Student: The target is a cytoplasmic protein from Brucella, or possibly one domain of it. Its sequence is: MNTPSTIEHHTAEVVGHLVDVNDLVEAISSLSACIAADPGISRASQNAAASIVALCQRIDIALVKLCELEETRQ

The starting binder is a nanobody, numbered sequentially along its chain: QVQLQESGGGLVQAGGSLRLSCAASGSTSGIFLMGWYRQAPGKLRELVAAIFNDGRTIYADSVKGRFTISRDNAKNTVYLQMNSLKAEDTAVYYCNALDKARGRLRHYWGQGTQVTVSS

Predicted starting complex, target first:
């Protein structure tokens, strides 16, 4: 069983990781959106990049669920 | 979208105090966590303190007892009171907000404010 100080330390660490992961996901999504919109590459490449953007959105939904767990932790 | 504006940084002697402010504007209703990170040259950005909508606070061990985060509910503004400042507190301090409106996690950063602690 964790002490209150240990619980606060774990929460701070988890929040930091959630921000870091979210930052990386946003970067990947932004780069992939630019590639998906590039008229100078094949349609197949554009579609693959658009699929990566969609995967990033799914990751963001999972991150919300993790944030909700942290919001309710005592 | 959300815009964050930091203020209150500057040069202060060791042992001194500063108070940072971060005002959130725009579509702020989905924000559930606001806080402060800092980054010194050559180091990774690190969490300093954060405050949840319900008022629960978290702090890095290095600042506990010296720094206090608080929130003004009416102004969508968070404050970081920094007391007993040390040279190792020298860094750019960034405001951060986590938002979960529309079922997606988004985060926003301020532009940063420099805090320099001299001996």
């Amino acid at each position: 069983m964790n002490t209150p100080s240990t619980i606060e330390h774990h929460t701070a660490e988890v929040v930091g990781h959630l921000v870091d992961v979210n930052d990386l996901v946003e970067a990947i999504s932004s780069l992939s959106a630019c590639i998906a919109a590039d008229p100078g590459i094949s349609r197949a490449s554009q579609n693959a990049a658009a699929s990566i953007v969609a995967l990033c959105q799914r990751i963001d939904i999972a991150l919300v669920k993790l944030c909700e767990l942290e919001e309710t932790r005592q | 979208q959300v815009q964050l504006q930091e203020s209150g940084g500057g040069l202060v002697q060791a042992g001194g105090s500063l108070r940072l402010s971060c005002a959130a504007s725009g579509s702020t209703s989905g924000i559930f966590l606001m806080g402060w990170y800092r980054q010194a040259p050559g180091k990774l950005r690190e969490l300093v303190a954060a405050i949840f909508n319900d008022g629960r606070t978290i702090y890095a061990d290095s600042v506990k007892g010296r720094f206090t985060i608080s929130r003004d509910n009416a102004k969508n503004t968070v404050y970081l009171q920094m007391n007993s400042l040390k040279a190792e507190d020298t860094a750019v301090y960034y405001c951060n907000a986590l938002d979960k409106a529309r079922g997606r996690l988004r985060h926003y950063w301020g532009q940063g404010t420099q805090v320099t602690v001299s001996s």

Where does it sit?

Tutor: On a mostly helical surface, where the target's nonpolar V15, V19 and V64 lie among acidic residues such as E8, D60, E68 and E71. All structures here, and all verdicts on whether binding rises, falls or holds, are computed rather than measured.

Student: Take F to L at position 32, in the binder's CDR1, where the phenylalanine rests against the target's C67 and E71. Is predicted binding stronger or weaker?

Tutor: Weaker, and the variant has no reliable pose. Leucine may be too small to replace the flat ring, though there are no trustworthy contacts to confirm that. F32 stays.

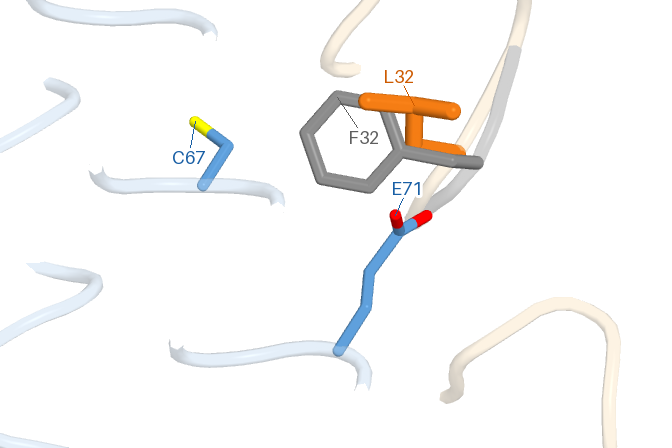
F to L at position 32, laid onto the earlier pose near C67 and E71, with the old side chain gray, the new one orange and target residues blue. These views use one predicted model apiece and draw its polar contacts as dashes; the text goes by what most predictions agree on, which may be fewer bonds.

Student: In CDR2, D54 has no steady contact with the target. Does D to S at position 54 diminish predicted binding?

Tutor: No, it enhances it. Serine only grazes the target's E71, while the binder's R56 gains a hydrogen bond to the target's T11 and some contacts elsewhere drop away. Removing a negative charge near a glutamate probably helps. This becomes the best design so far.

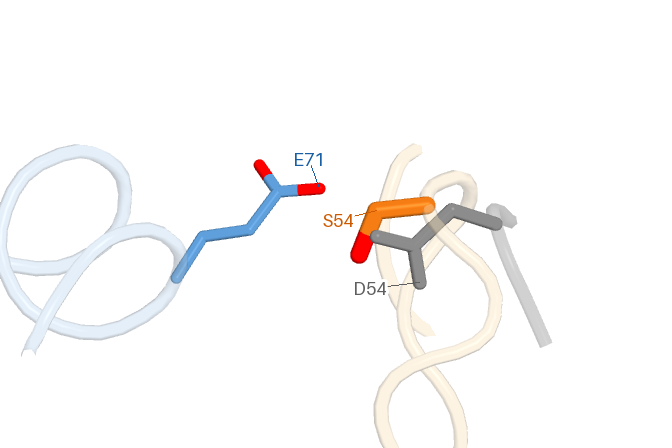
D to S at position 54, with the target's E71.

Student: Y59, also in CDR2, hydrogen-bonds through its backbone to the target's E8. Does Y to R at position 59 leave modelled binding better or worse than the best design so far?

Tutor: Better. Arginine keeps the backbone bond and adds a salt bridge to E8, so opposite charges likely explain the gain. R59 is carried forward with S54.

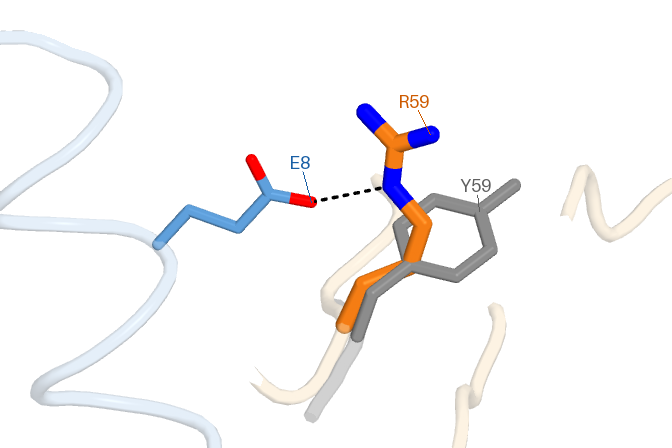
Y to R at position 59, with the target's E8.

Student: The binder's F32 now lies against the target's C67. Is F to N at position 32 predicted to be beneficial?

Tutor: No, detrimental. Asparagine hydrogen-bonds to the target's E71, but both this position and the binder's L105 lose their packing on C67. Taken with the leucine variant, that suggests this spot wants a broad nonpolar ring. F32 remains.

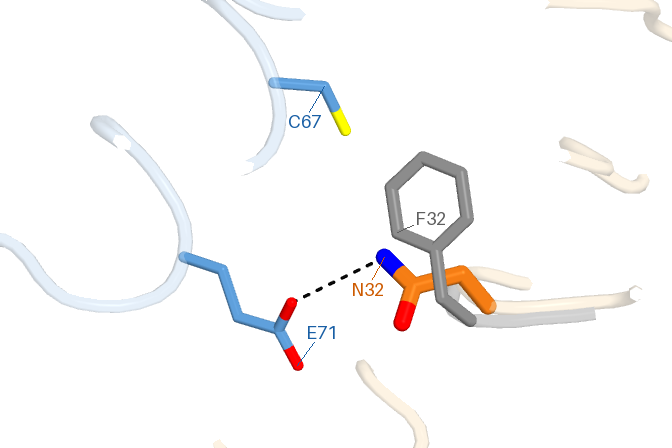
F to N at position 32, with the target's C67 and E71.

Student: In CDR3, H107 hydrogen-bonds to the target's N22 and presses against N22 and D23. With H to F at position 107, is computed binding stronger or weaker?

Tutor: Weaker, so histidine stays. Phenylalanine touches the target's V19 and N22, but the hydrogen bond goes, as does one from the binder's L105 backbone to N22. The bulkier ring may nudge the loop out of place.

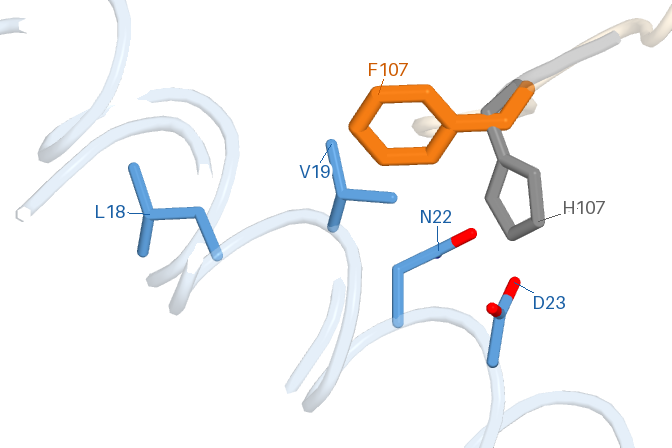
H to F at position 107, with the target's L18, V19, N22 and D23.

Student: K100 in CDR3 leans on the target's V64 and forms a salt bridge with E68. Is predicted binding diminished by K to D at position 100?

Tutor: Yes, diminished. Aspartate still reaches V64 but puts a negative charge beside E68, presumably turning attraction into repulsion. Lysine is kept.

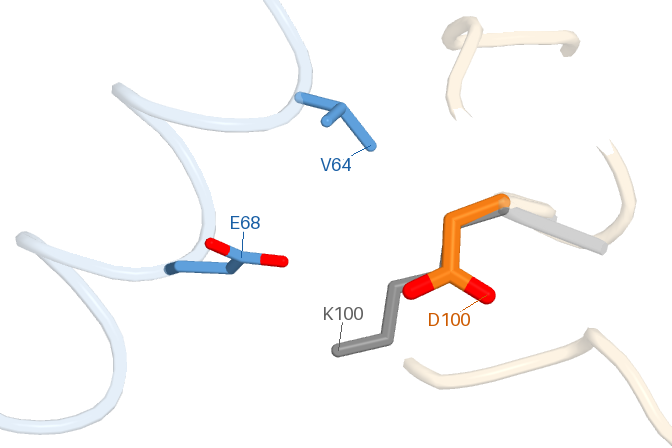
K to D at position 100, with the target's V64 and E68.

Student: The binder's S54 just brushes the target's E71. Does S to N at position 54 make modelled binding better or worse?

Tutor: Worse. Asparagine settles against E71, while the binder's R104 loses touch with the target's I61. The contacts offer no clear explanation, but serine outperforms both aspartate and asparagine, so small size may matter as well as charge. S54 stays.

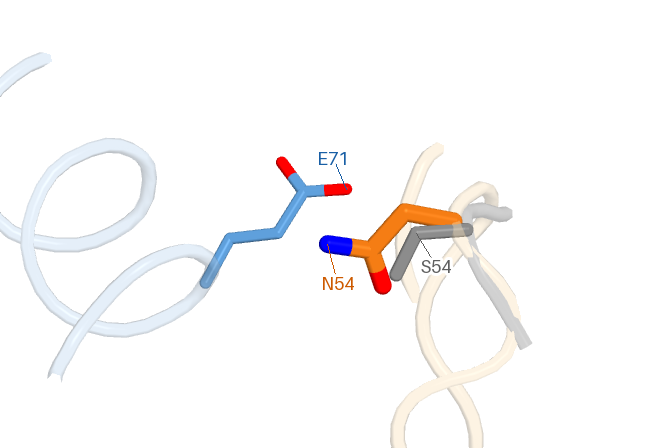
S to N at position 54, with the target's E71.

Student: R104 in CDR3 hydrogen-bonds to the target's Q57 and lies along Q57, D60 and I61. Is R to L at position 104 expected to benefit binding?

Tutor: No, it is predicted to be highly detrimental. Leucine still meets Q57 and I61 but loses the hydrogen bond and the D60 contact. The neighbouring binder residue L105 also loses its backbone bond to D60 and its packing on C67. Arginine, which is retained, seems to steady this stretch of loop.

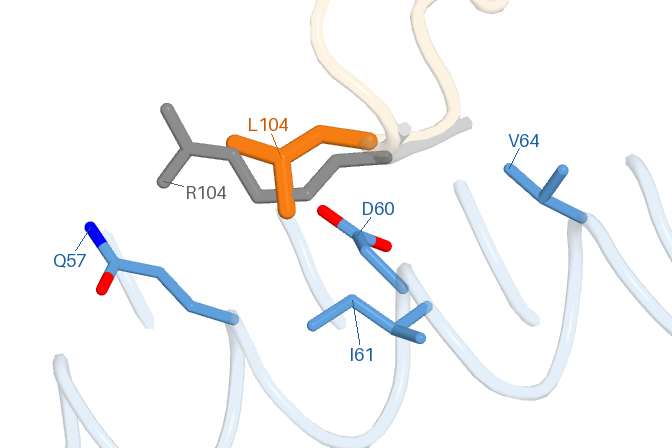
R to L at position 104, with the target's Q57, D60, I61 and V64.

Student: What about R to H at position 104, replacing that same arginine beside the target's Q57, D60 and I61? Stronger or weaker in the prediction?

Tutor: Weaker. Histidine touches only Q57, and the bond between the backbones of the binder's L105 and the target's D60 again disappears. Both replacements lack arginine's reach and firm positive charge, which probably suit this acidic patch. R104 stays.

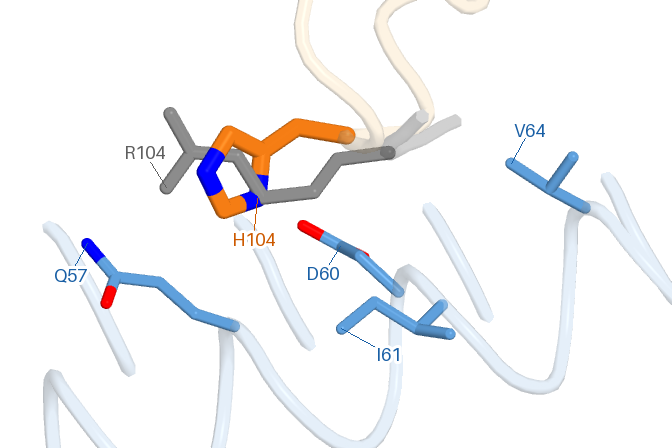
R to H at position 104, with the target's Q57, D60, I61 and V64.

Student: N53 in CDR2 makes only glancing contact with the target's E71. Does N to K at position 53 diminish computed binding?

Tutor: Yes, and asparagine stays. Lysine finds no steady partner, so the contacts leave the loss unexplained. Evidently a positive charge is not favored just because the target is acidic.

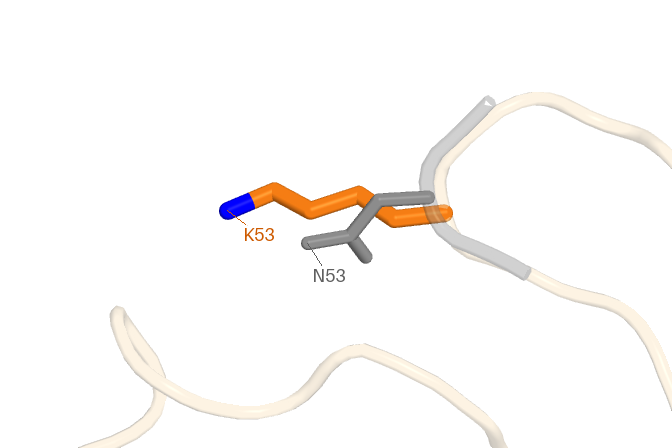
N to K at position 53, with no target residue close enough to be drawn.

Student: The binder's R59 holds the target's E8 by a backbone hydrogen bond and a salt bridge. Is predicted binding better or worse with R to N at position 59?

Tutor: Far worse. Asparagine keeps the backbone bond and offers E8 a neutral hydrogen bond in place of the salt bridge, and some contacts elsewhere are lost. With both tyrosine and asparagine trailing arginine, the charge pair looks important. R59 is kept.

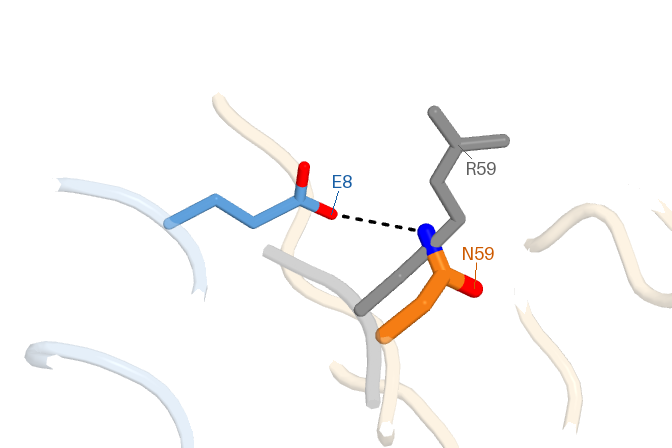
R to N at position 59, with the target's E8.

Student: This variant combines L to H at position 105 with H to V at position 107. The binder's L105 packs against the target's N22, L63, V64 and C67, with backbone bonds to N22 and D60. H107 hydrogen-bonds to N22 and touches D23. Is the pair predicted to be beneficial?

Tutor: Yes, beneficial, and both substitutions enter the best design so far. H105 sits on the target's I61 and V64, and V107 on N22. The binder's F32 gains the target's V64 and E68, and F52 gains E70. Despite the lost hydrogen bonds, the loop may resettle in a way that seats those rings better. Neither substitution can be credited alone.

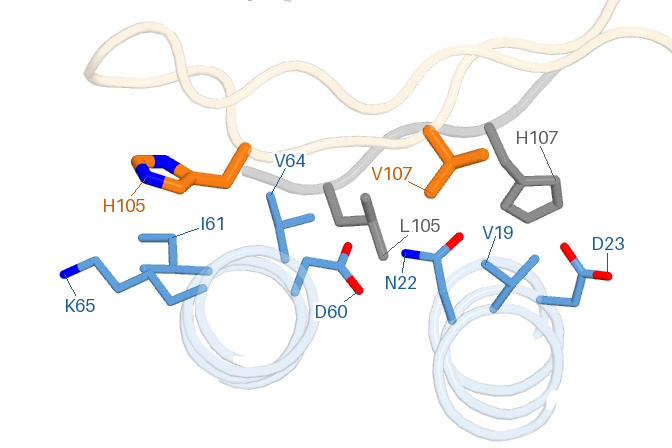
L to H at position 105 and H to V at position 107, with target residues including N22, D23, I61 and V64.

Student: R106 in CDR3 scarcely reaches the target's V64. With R to Q at position 106, is modelled binding stronger or weaker?

Tutor: Neither; about equal. Glutamine makes the same faint contact, so this side chain probably contributes little. The best design so far keeps R106.

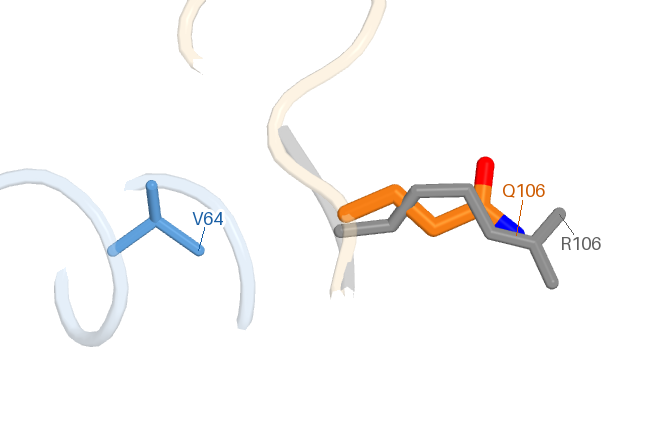
R to Q at position 106, with the target's V64.

Student: In CDR2, F52 packs against the target's T11, E70 and E71, and T57 grazes E8. Is predicted binding diminished by F to P at position 52 together with T to Q at position 57?

Tutor: Yes, greatly, and no dependable pose emerges. Proline removes the aromatic ring and could distort the backbone, but its effect cannot be separated from glutamine's. Neither is adopted.

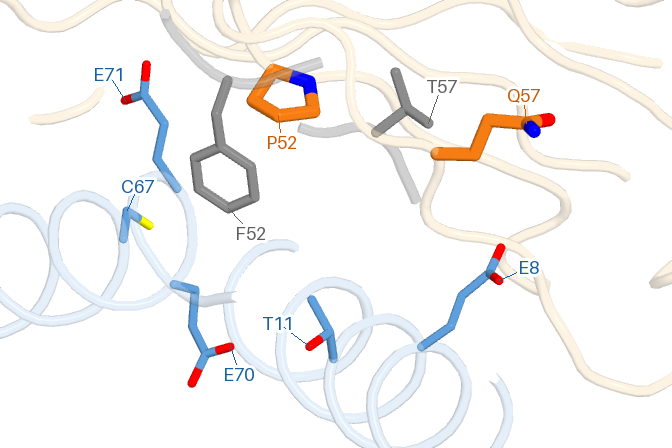
F to P at position 52 and T to Q at position 57, with the target's E8, T11, C67, E70 and E71.

Student: Again the binder's F52 starts against the target's T11, E70 and E71. Does F to W at position 52 leave computed binding better or worse?

Tutor: Better. Tryptophan keeps those contacts, extends to the target's V15 and hydrogen-bonds to the backbone of C67, although the binder's S54 and R56 give up some contacts. The larger ring likely fills the space more fully while its NH supplies a donor. W52 joins the best design so far.

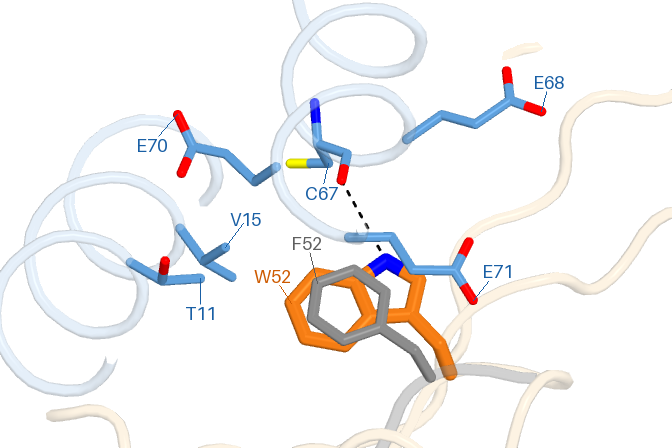
F to W at position 52, with the target's T11, V15, C67, E68, E70 and E71.

Student: So the binder's W52 spans the target's T11, V15, E70 and E71 and bonds to C67. Is W to N at position 52 expected to be beneficial?

Tutor: No, severely detrimental, with no reliable pose predicted. Asparagine can donate a hydrogen bond too, which suggests that the ring's broad surface is what matters most. W52 stays.

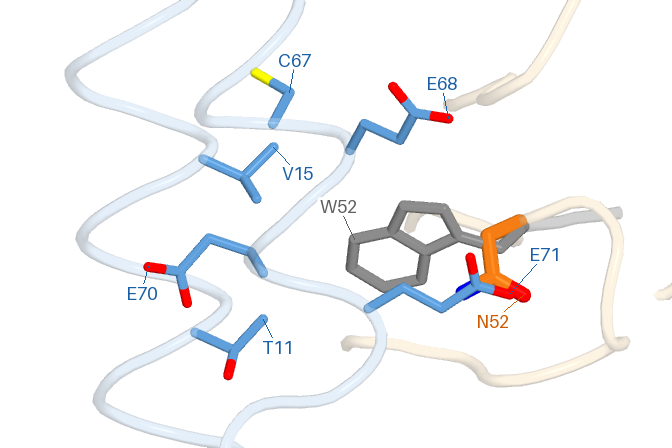
W to N at position 52, laid onto the earlier pose, with target residues including T11, V15, C67 and E71.

Student: The binder's K100 now rests on the target's E68 and forms a salt bridge with it. Is predicted binding stronger or weaker with K to W at position 100?

Tutor: Much weaker. Tryptophan packs against the target's I61 and V64 but abandons E68. As with aspartate, losing the charge pair is the likely cost, and extra bulk does not repay it. K100 remains.

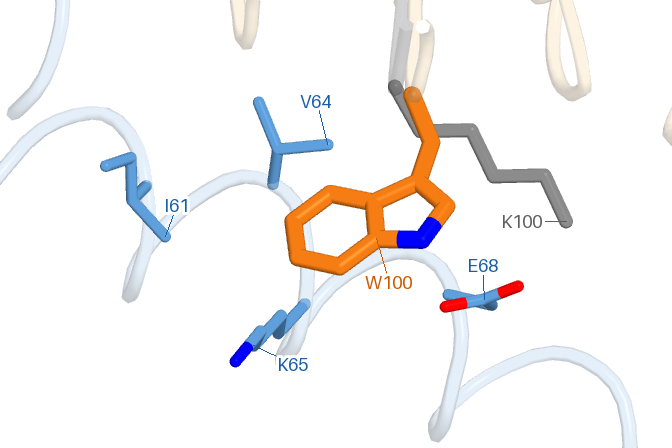
K to W at position 100, with the target's I61, V64, K65 and E68.

Student: The binder's H105 lies on the target's I61 and V64. Does H to T at position 105 diminish modelled binding?

Tutor: Yes, so histidine stays. Threonine makes no lasting contact, probably because it is too short. The binder's K100 also loses its packing on the target's E68, and a new hydrogen bond from the binder's W109 to the target's D23 does not compensate.

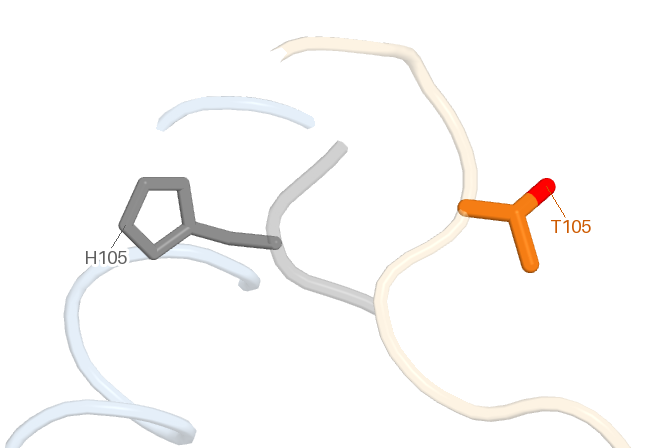
H to T at position 105, with the old binder laid onto the new pose and no target residue close enough to be drawn.

Student: Which design comes out best overall?

Tutor: The one carrying W52, S54, R59, H105 and V107. It is predicted to bind far better than the starting nanobody, with a confidently modelled interface. Its sequence is: QVQLQESGGGLVQAGGSLRLSCAASGSTSGIFLMGWYRQAPGKLRELVAAIWNSGRTIRADSVKGRFTISRDNAKNTVYLQMNSLKAEDTAVYYCNALDKARGRHRVYWGQGTQVTVSS

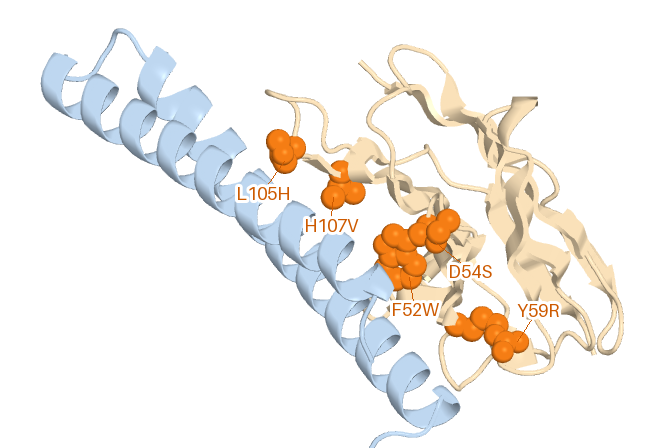
The whole final complex, with the target pale blue, the binder pale orange and side chains that differ from the start as orange spheres.

Student: What does this target want from a binder?

Tutor: The predictions favor aromatic rings near the target's C67: phenylalanine at binder position 32, and tryptophan at 52, reaching across to the target's T11 and V15. They favor positive side chains with specific partners, namely the binder's R59 for the target's E8 and K100 for E68. Position 54 does best with a small, neutral serine. Histidine at 105, introduced alongside valine at 107, covers the target's I61 and V64. Arginine is preferred at 104 in the earlier loop arrangement, though it is not among the final design's steady contacts.

The binder's I58, Y37 and W109 add nonpolar packing on the target's V15 and V19, but no variant tests them. The predictions argue against shrinking the rings at 32 and 52, putting acids beside the target's glutamates, trading the salt bridges at 59 and 100 for neutral bonds or bulk, and adding a charge that has no partner.